# Replacements in a minibinder against a halobacterial DUF7344 protein

The target is a DUF7344 domain-containing protein from Halobacteria.

Target sequence: MAGLQQAQRDVSTIFGAFAHHRRRYALRGLRMHENPMSVADLADEVAIRENESPVTEIPAEEVKRVSLSLYHTHIPKLAAANLVQYDRERDSVALTERVEEIEQYRALLTVE

The site is mostly helical and mixes nonpolar and charged side chains. A 93-residue minibinder meets it mainly with β-strands.

Starting binder sequence: HLEIVEQIDSNGTTGFLVIYKEGNYVVQAVLMHPDGTAELYVIYDNETDYKVTVDPDGKILKVVKDDGEEVSEKEIEIIEKLAKKVLKIVRKQ

Predicted structure:
């Protein structure tokens, strides 16, 4: 009983974490480019993927909006799912070991 | 219309990562649970997140906004239509 309820909560938590394209792009940036990564660099990566454009062609206001959403919404949600850790002193984000645990759901990690 | 990005099954729950856009609403995920309920994750204008719970027929059981604001009757109407459309499509998979 307890194991089944916990497994259902785990699936919902993982899907909730992946149910926003900016969160998916952030995880991919950490997996494919650099881990850990500063929030500034992560915002660039997310903006590049979201706009399908080099960062030099993206309005600075748009990158700032992405950065604010990472700080206020997405990093907290990813951290709550234990997929990332935020380092306040370095203003950086790192993957946790849980990312390997969900590797059997490989498609979530390679989406787009 | 609906793009299915991925499907994952775990412990009787079937999860779909999707892209279904209607106006400024985007359905990003659907979880179909063994008890017949489903959860949908919907965003509005890249800013407002909705977690939507529906019965097997797609009727709203609960809608929670990320910002804690009350969900209007108009929002519920739109989201319920979205949920029914998306559920019809994913069940054919």
């Amino acid at each position: 009983m307890a194991g089944l309820q916990q497994a259902q909560r785990d699936v919902s938590t993982i899907f909730g974490a992946f149910a926003h394209h900016r969160r998916r792009y952030a995880l991919r940036g950490l997996r494919m480019h650099e881990n850990p990564m500063s929030v500034a660099d992560l915002a660039d990566e997310v903006a590049i993927r979201e706009n399908e454009s080099p960062v030099t062609e993206i309005p600075a206001e748009e990158v700032k909006r992405v950065s604010l959403s990472l700080y206020h919404t997405h990093i907290p949600k990813l951290a709550a799912a234990n997929l990332v850790q935020y380092d306040r002193e370095r203003d950086s984000v790192a993957l946790t070991e849980r990312v390997e645990e969900i590797e059997q759901y490989r498609a979530l990690l390679t989406v787009e | 219309h609906l793009e299915i990005v991925e499907q994952i099954d775990s412990n009787g729950t079937t999860g779909f990562l999707v892209i279904y856009k209607e106006g400024n609403y985007v359905v990003q995920a659907v979880l179909m649970h063994p008890d017949g309920t489903a959860e949908l994750y919907v965003i509005y204008d890249n800013e407002t997140d909705y977690k939507v719970t529906v019965d097997p027929d797609g009727k709203i059981l609960k809608v929670v906004k990320d910002d804690g604001e009350e969900v209007s009757e108009k929002e519920i109407e739109i989201i319920e239509k979205l949920a029914k459309k998306v559920l019809k499509i994913v069940r054919k998979q």

Every structure and binding outcome here comes from computation, not experiment. Each mutant is made from, and compared with, the working design, meaning the best one so far.

## Alanine 29 to tyrosine

The binder's Ala29, in strand 4, only grazes target Phe15 and Ala19. Does replacing it with tyrosine raise binding?

It doesn't; predicted binding falls, and alanine stays. The mutant cannot be placed reliably on the target, so its contacts are unknown. A large ring may not fit where a methyl group sits.

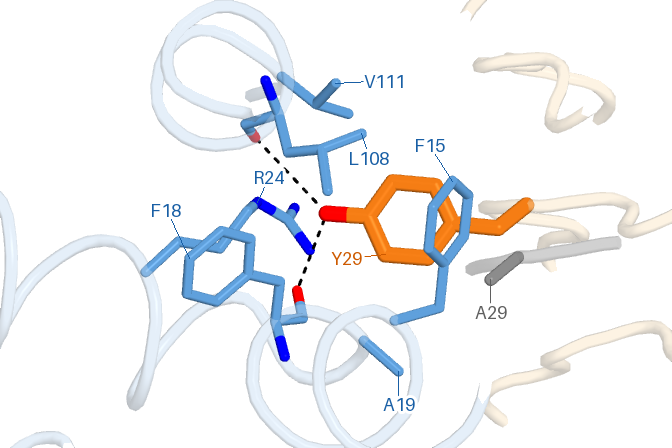
Alanine 29 to tyrosine, with the old side chain gray, the new one orange and target residues, including Phe15 and Ala19, blue. These views use one predicted model apiece and draw its polar contacts as dashes; the text counts only contacts that most of the models share.

## Aspartate 49 to serine

In strand 6, the binder's Asp49 forms salt bridges with target Arg23 and Lys77. Is it true that serine here changes binding very little?

It is, by prediction, and aspartate is retained. Ser49 loses both bridges and only brushes target His20. This suggests that the short aspartate gains little from those charge pairs, perhaps because their geometry is poor.

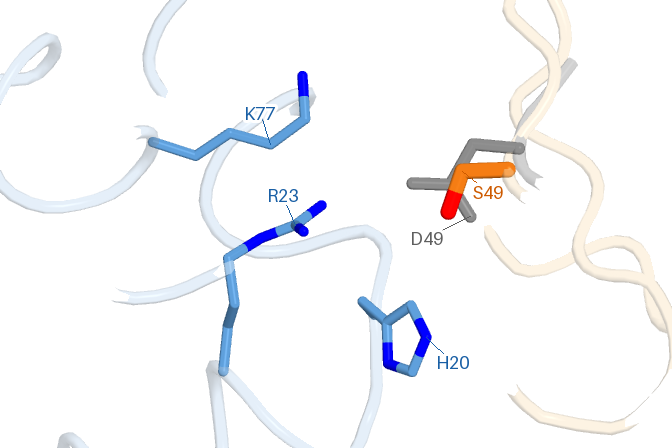
Aspartate 49 to serine, beside target His20, Arg23 and Lys77.

## Leucine 31 to glycine

Leu31, in the binder's strand 4, rests against target Ser12 and Phe15. Is binding weaker or stronger with glycine?

Weaker, the prediction says, so leucine stays. No dependable bound arrangement emerges. Removing the side chain probably leaves a nonpolar gap, and glycine's flexibility may also loosen the strand.

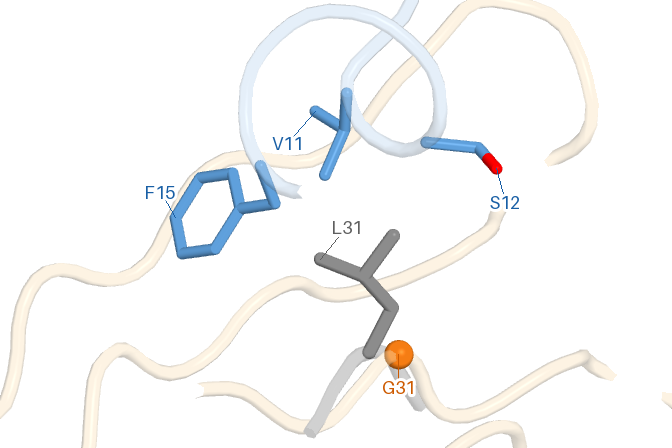
Leucine 31 to glycine, with target Val11, Ser12 and Phe15.

## Aspartate 49 to glutamate

The binder's Asp49 still pairs with target Arg23 and Lys77. Is lengthening it to glutamate harmful or helpful to the complex?

Helpful, with a large predicted gain, and Glu49 enters the working design. It keeps both salt bridges and also lies against target His20. The extra methylene probably lets the carboxylate reach the two positive groups more comfortably. Elsewhere, binder Glu6 meets target Leu108, while binder Ser10 and Asp66 lose their links to target Tyr105 and Lys77, respectively.

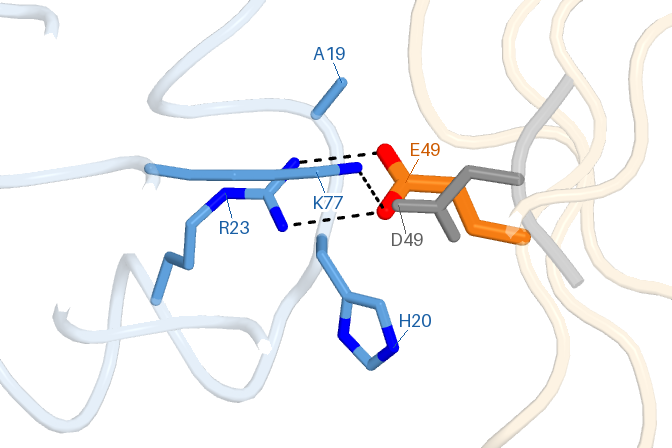
Aspartate 49 to glutamate, among target Ala19, His20, Arg23 and Lys77.

## Glutamate 49 to tyrosine

The binder's Glu49 now touches target His20 and bridges to Arg23 and Lys77. Is tyrosine here enhancing, neutral or detrimental for affinity?

Strongly detrimental, as computed, and glutamate is kept. The mutant yields no trustworthy model of the complex. A neutral ring cannot form the salt bridges, and its bulk may crowd this basic patch.

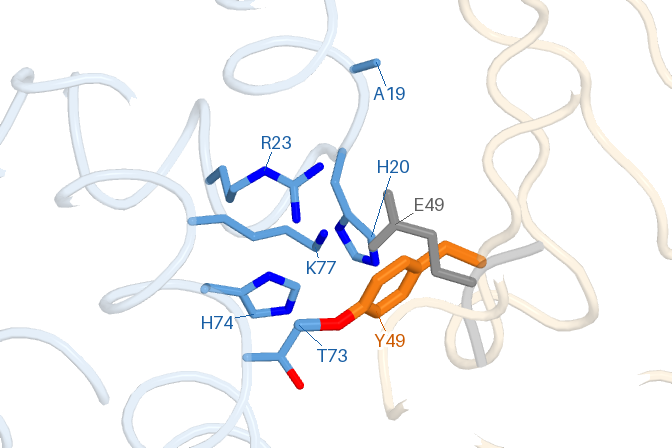
Glutamate 49 to tyrosine, with target residues including His20, Arg23 and Lys77.

## Glycine 15 to lysine

Gly15, in the binder's strand 2, makes only glancing contact with target Phe15. Does a lysine raise binding?

It doesn't; it lowers predicted binding sharply, and glycine stays. Lys15 lies against target Val11 and Phe15. Among other adjustments, binder Ala29 gains contact with that phenylalanine and binder Ile8 loses it. The likely cost is wedging a long, charged side chain against a nonpolar surface, which added contacts need not repay.

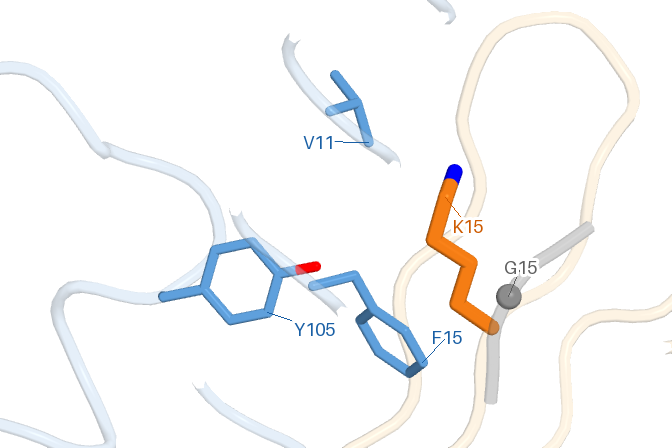
Glycine 15 to lysine, near target Val11, Phe15 and Tyr105.

## Leucine 31 to isoleucine

In the working design, binder Leu31 now leans only on target Phe15. Is it true that its isomer, isoleucine, makes little difference?

No; predicted binding improves greatly, and Ile31 is carried forward. It touches both Ser12 and Phe15 of the target. Binder Thr13 also gains contact with target Val11, and the backbone of binder Glu47 hydrogen-bonds to target His20. Isoleucine branches next to the backbone, a shape that suits strands, so it may steady the sheet while fitting the target helix more closely.

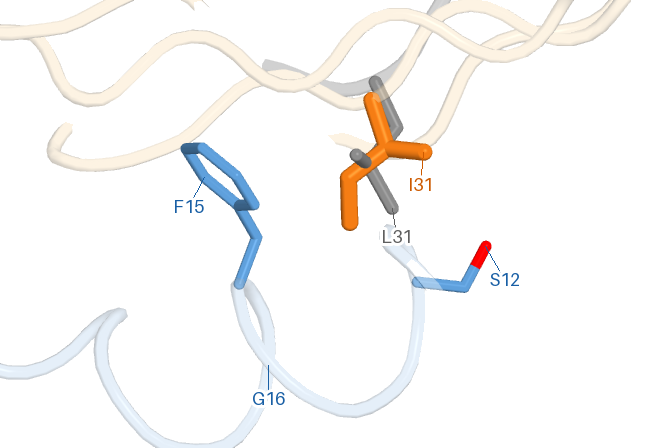
Leucine 31 to isoleucine, with target Ser12, Phe15 and Gly16.

## Tyrosine 41 to isoleucine

The binder's Tyr41, in strand 5, covers target Gly16 and Ala19. Does isoleucine make binding weaker or stronger?

Much weaker in the prediction, so tyrosine remains. Ile41 touches the same residues, but binder Gln28 trades its hydrogen bonds with target His21 for one to the backbone of target Ala19. Glycine and alanine leave a flat stretch on a helix, which a broad ring plausibly covers better than a branched chain.

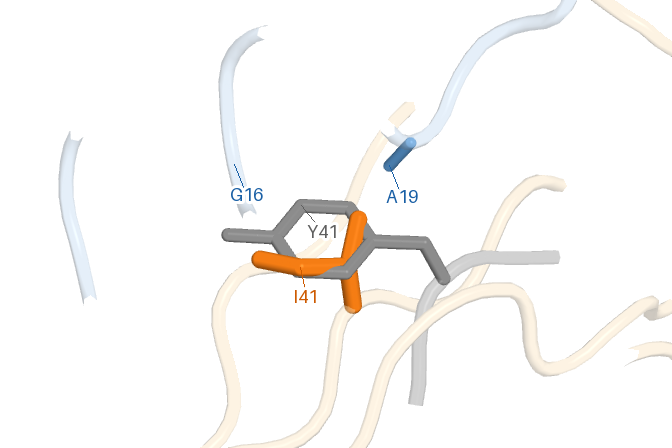
Tyrosine 41 to isoleucine, opposite target Gly16 and Ala19.

## Asparagine 46 to lysine

From a binder loop, Asn46 hydrogen-bonds to target His21, touches target Glu50 and bonds through its backbone to target Arg22. Is lysine harmful or helpful?

Neither; the modelled effect is roughly neutral, and asparagine stays. Lys46 keeps the backbone bond and the Glu50 contact, gives up His21 and forms a salt bridge with target Glu62. The gain and loss may cancel.

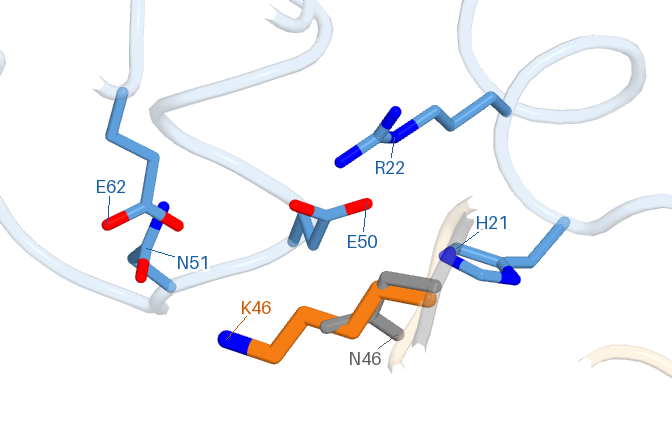
Asparagine 46 to lysine, with target residues including His21, Arg22, Glu50 and Glu62.

## Asparagine 46 to glutamine

The same binder asparagine contacts target His21, Arg22 and Glu50. Does the longer amide of glutamine count as enhancing, neutral or detrimental?

Neutral for predicted affinity, so the working design is unchanged. Gln46 still touches target His21 and Glu50 but lacks the hydrogen bonds, and binder Glu47 loses a salt bridge to target Arg22. These polar links seem to be worth little, perhaps because water competes for them.

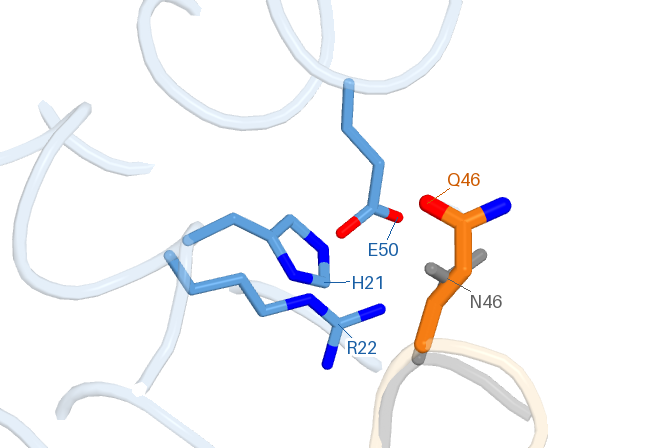
Asparagine 46 to glutamine, beside target His21, Arg22 and Glu50.

## Leucine 17 to asparagine

Leu17, in the binder's strand 2, sits against target Arg24 and Leu108. Does asparagine raise binding?

It doesn't; computed binding drops, and leucine is kept. Asn17 touches target Leu108 and Val111, whose nonpolar side chains offer an amide no hydrogen-bond partner. Binder Gln28 also loses its hold on target His21. Both changes probably contribute.

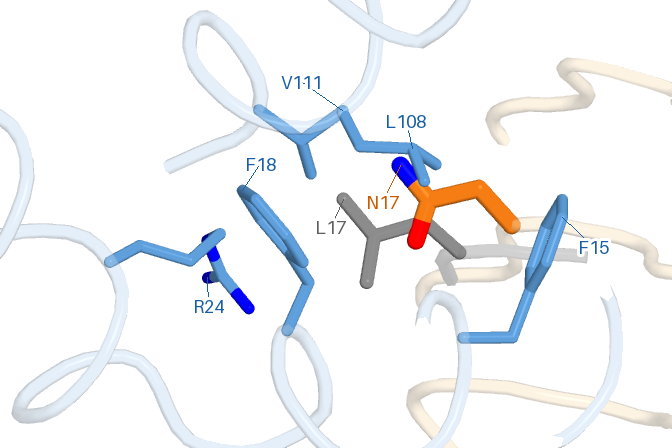
Leucine 17 to asparagine, among target Phe15, Phe18, Arg24, Leu108 and Val111.

## Glutamate 3 to lysine

Glu3, in a loop near the binder's N-terminus, has no lasting contact with the target. Is it true that reversing its charge with lysine leaves binding much the same?

No; predicted binding improves, and Lys3 joins the working design. It has no stable target contact either, but the binder settles differently. Binder Ile4, Val5 and Gln7 now meet target Val111, Leu108 and Phe15, respectively, while binder Glu6, Ile8 and Leu17 give up some packing. The effect appears indirect, and the contacts do not show why lysine causes it.

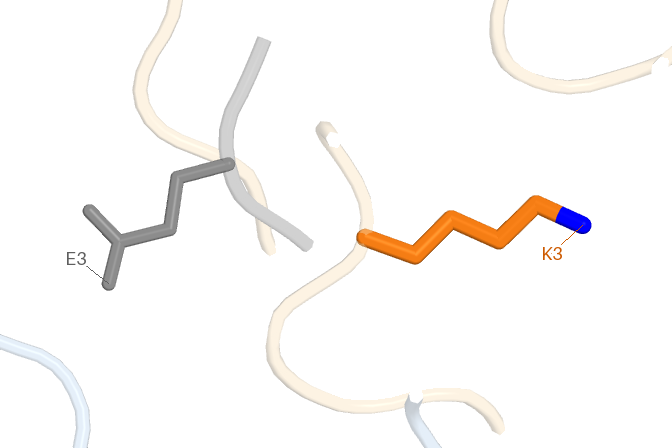
Glutamate 3 to lysine, with the old binder laid onto the new pose and no target residue near enough to draw.

## Glutamate 49 to aspartate

In the repositioned binder, Glu49 still engages target His20, Arg23 and Lys77. Is a return to aspartate harmful or helpful?

Harmful, by a wide predicted margin, so glutamate stays. Asp49 only skims target His20 and Thr73 and makes neither salt bridge, although binder Asp66 picks up target Lys77. Since the charge is unchanged, reach is the likely difference.

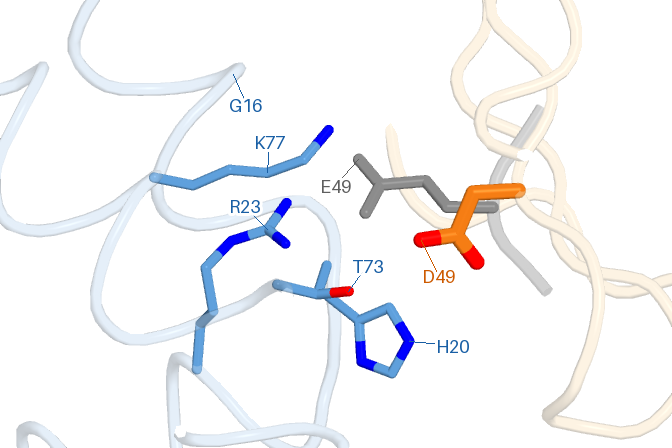
Glutamate 49 to aspartate, with target residues including His20, Arg23, Thr73 and Lys77.

## Phenylalanine 16 to tryptophan

The binder's Phe16, in strand 2, scarcely reaches target Phe15. Is tryptophan enhancing, neutral or detrimental?

Neutral, as modelled, and phenylalanine is retained. Trp16 makes the same faint contact, so the larger ring apparently adds no useful surface to the interface.

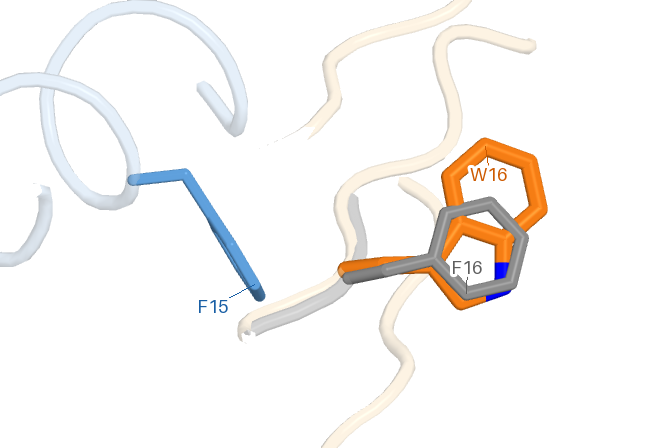
Phenylalanine 16 to tryptophan, near target Phe15.

## Glutamate 49 to asparagine

Binder Glu49 lies along target His20 and pairs with target Arg23 and Lys77. Does asparagine in its place raise binding?

It doesn't; predicted binding falls steeply, and glutamate is kept. Asn49 hydrogen-bonds to target His20 but forms no salt bridge. The binder also shifts, undoing the packing gained by its Ile4, Val5 and Gln7. Asparagine probably lacks both the charge and the length this patch favors.

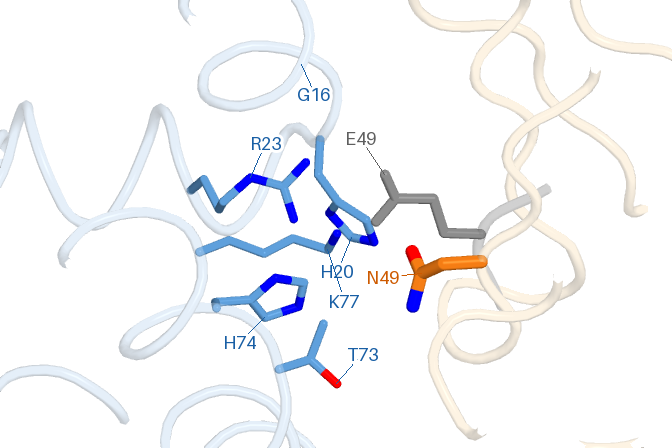
Glutamate 49 to asparagine, with target residues including His20, Arg23 and Lys77.

## Glutamine 93 to phenylalanine

Gln93, at the binder's C-terminus, makes no persistent contact with the target. Is binding weaker or stronger with phenylalanine?

Neither, by prediction, and the replacement is not adopted. Phe93 finds no regular partner on the target, which likely explains the flat result. Binder Ile19 gains contact with target Val111 to no evident benefit.

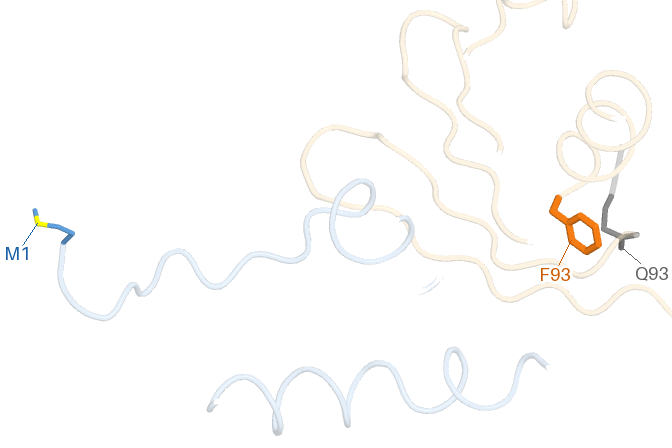
Glutamine 93 to phenylalanine, with target Met1.

## What does this target want from a binder?

The best design overall carries glutamate 3 to lysine, leucine 31 to isoleucine and aspartate 49 to glutamate. Its predicted binding is far better than the starting design's, and its interface is modelled with confidence.

Final binder sequence: HLKIVEQIDSNGTTGFLVIYKEGNYVVQAVIMHPDGTAELYVIYDNETEYKVTVDPDGKILKVVKDDGEEVSEKEIEIIEKLAKKVLKIVRKQ

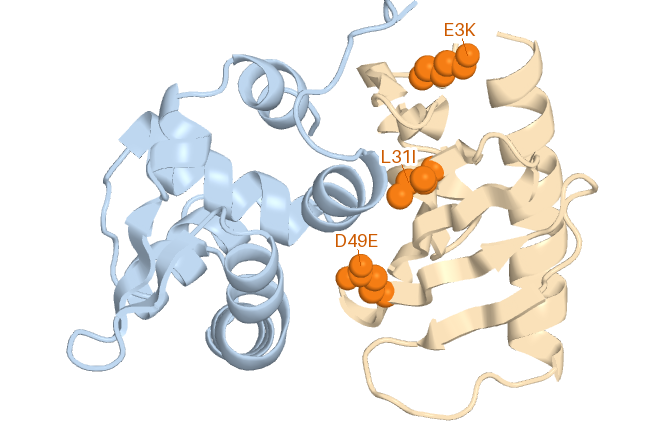
The whole final complex, with the target pale blue, the binder pale orange and the side chains that differ from the start as orange spheres.

The predictions favor a sheet that covers the target's nonpolar helical surface and extends a long acidic side chain to the basic patch beside it. At binder position 49 that means glutamate, which reaches target Arg23 and Lys77 while resting on His20. Aspartate, asparagine and tyrosine all fare far worse, and serine only matches aspartate.

On the binder's nonpolar face, they favor branched Ile31 against target Ser12 and Phe15, aromatic Tyr41 over target Gly16 and Ala19, and Leu17 near target Leu108. Binder Gln28 adds hydrogen bonds to target His21 and Arg24, though no mutant tests it directly. Lysine is preferred to glutamate at binder position 3, apparently indirectly, while positions 16, 46 and 93 are indifferent to the replacements tried.

The predictions argue against bulky side chains in place of binder Gly15 and Ala29, a small polar one at 17, removing the side chain at 31, losing the ring at 41, and shortening or neutralizing Glu49.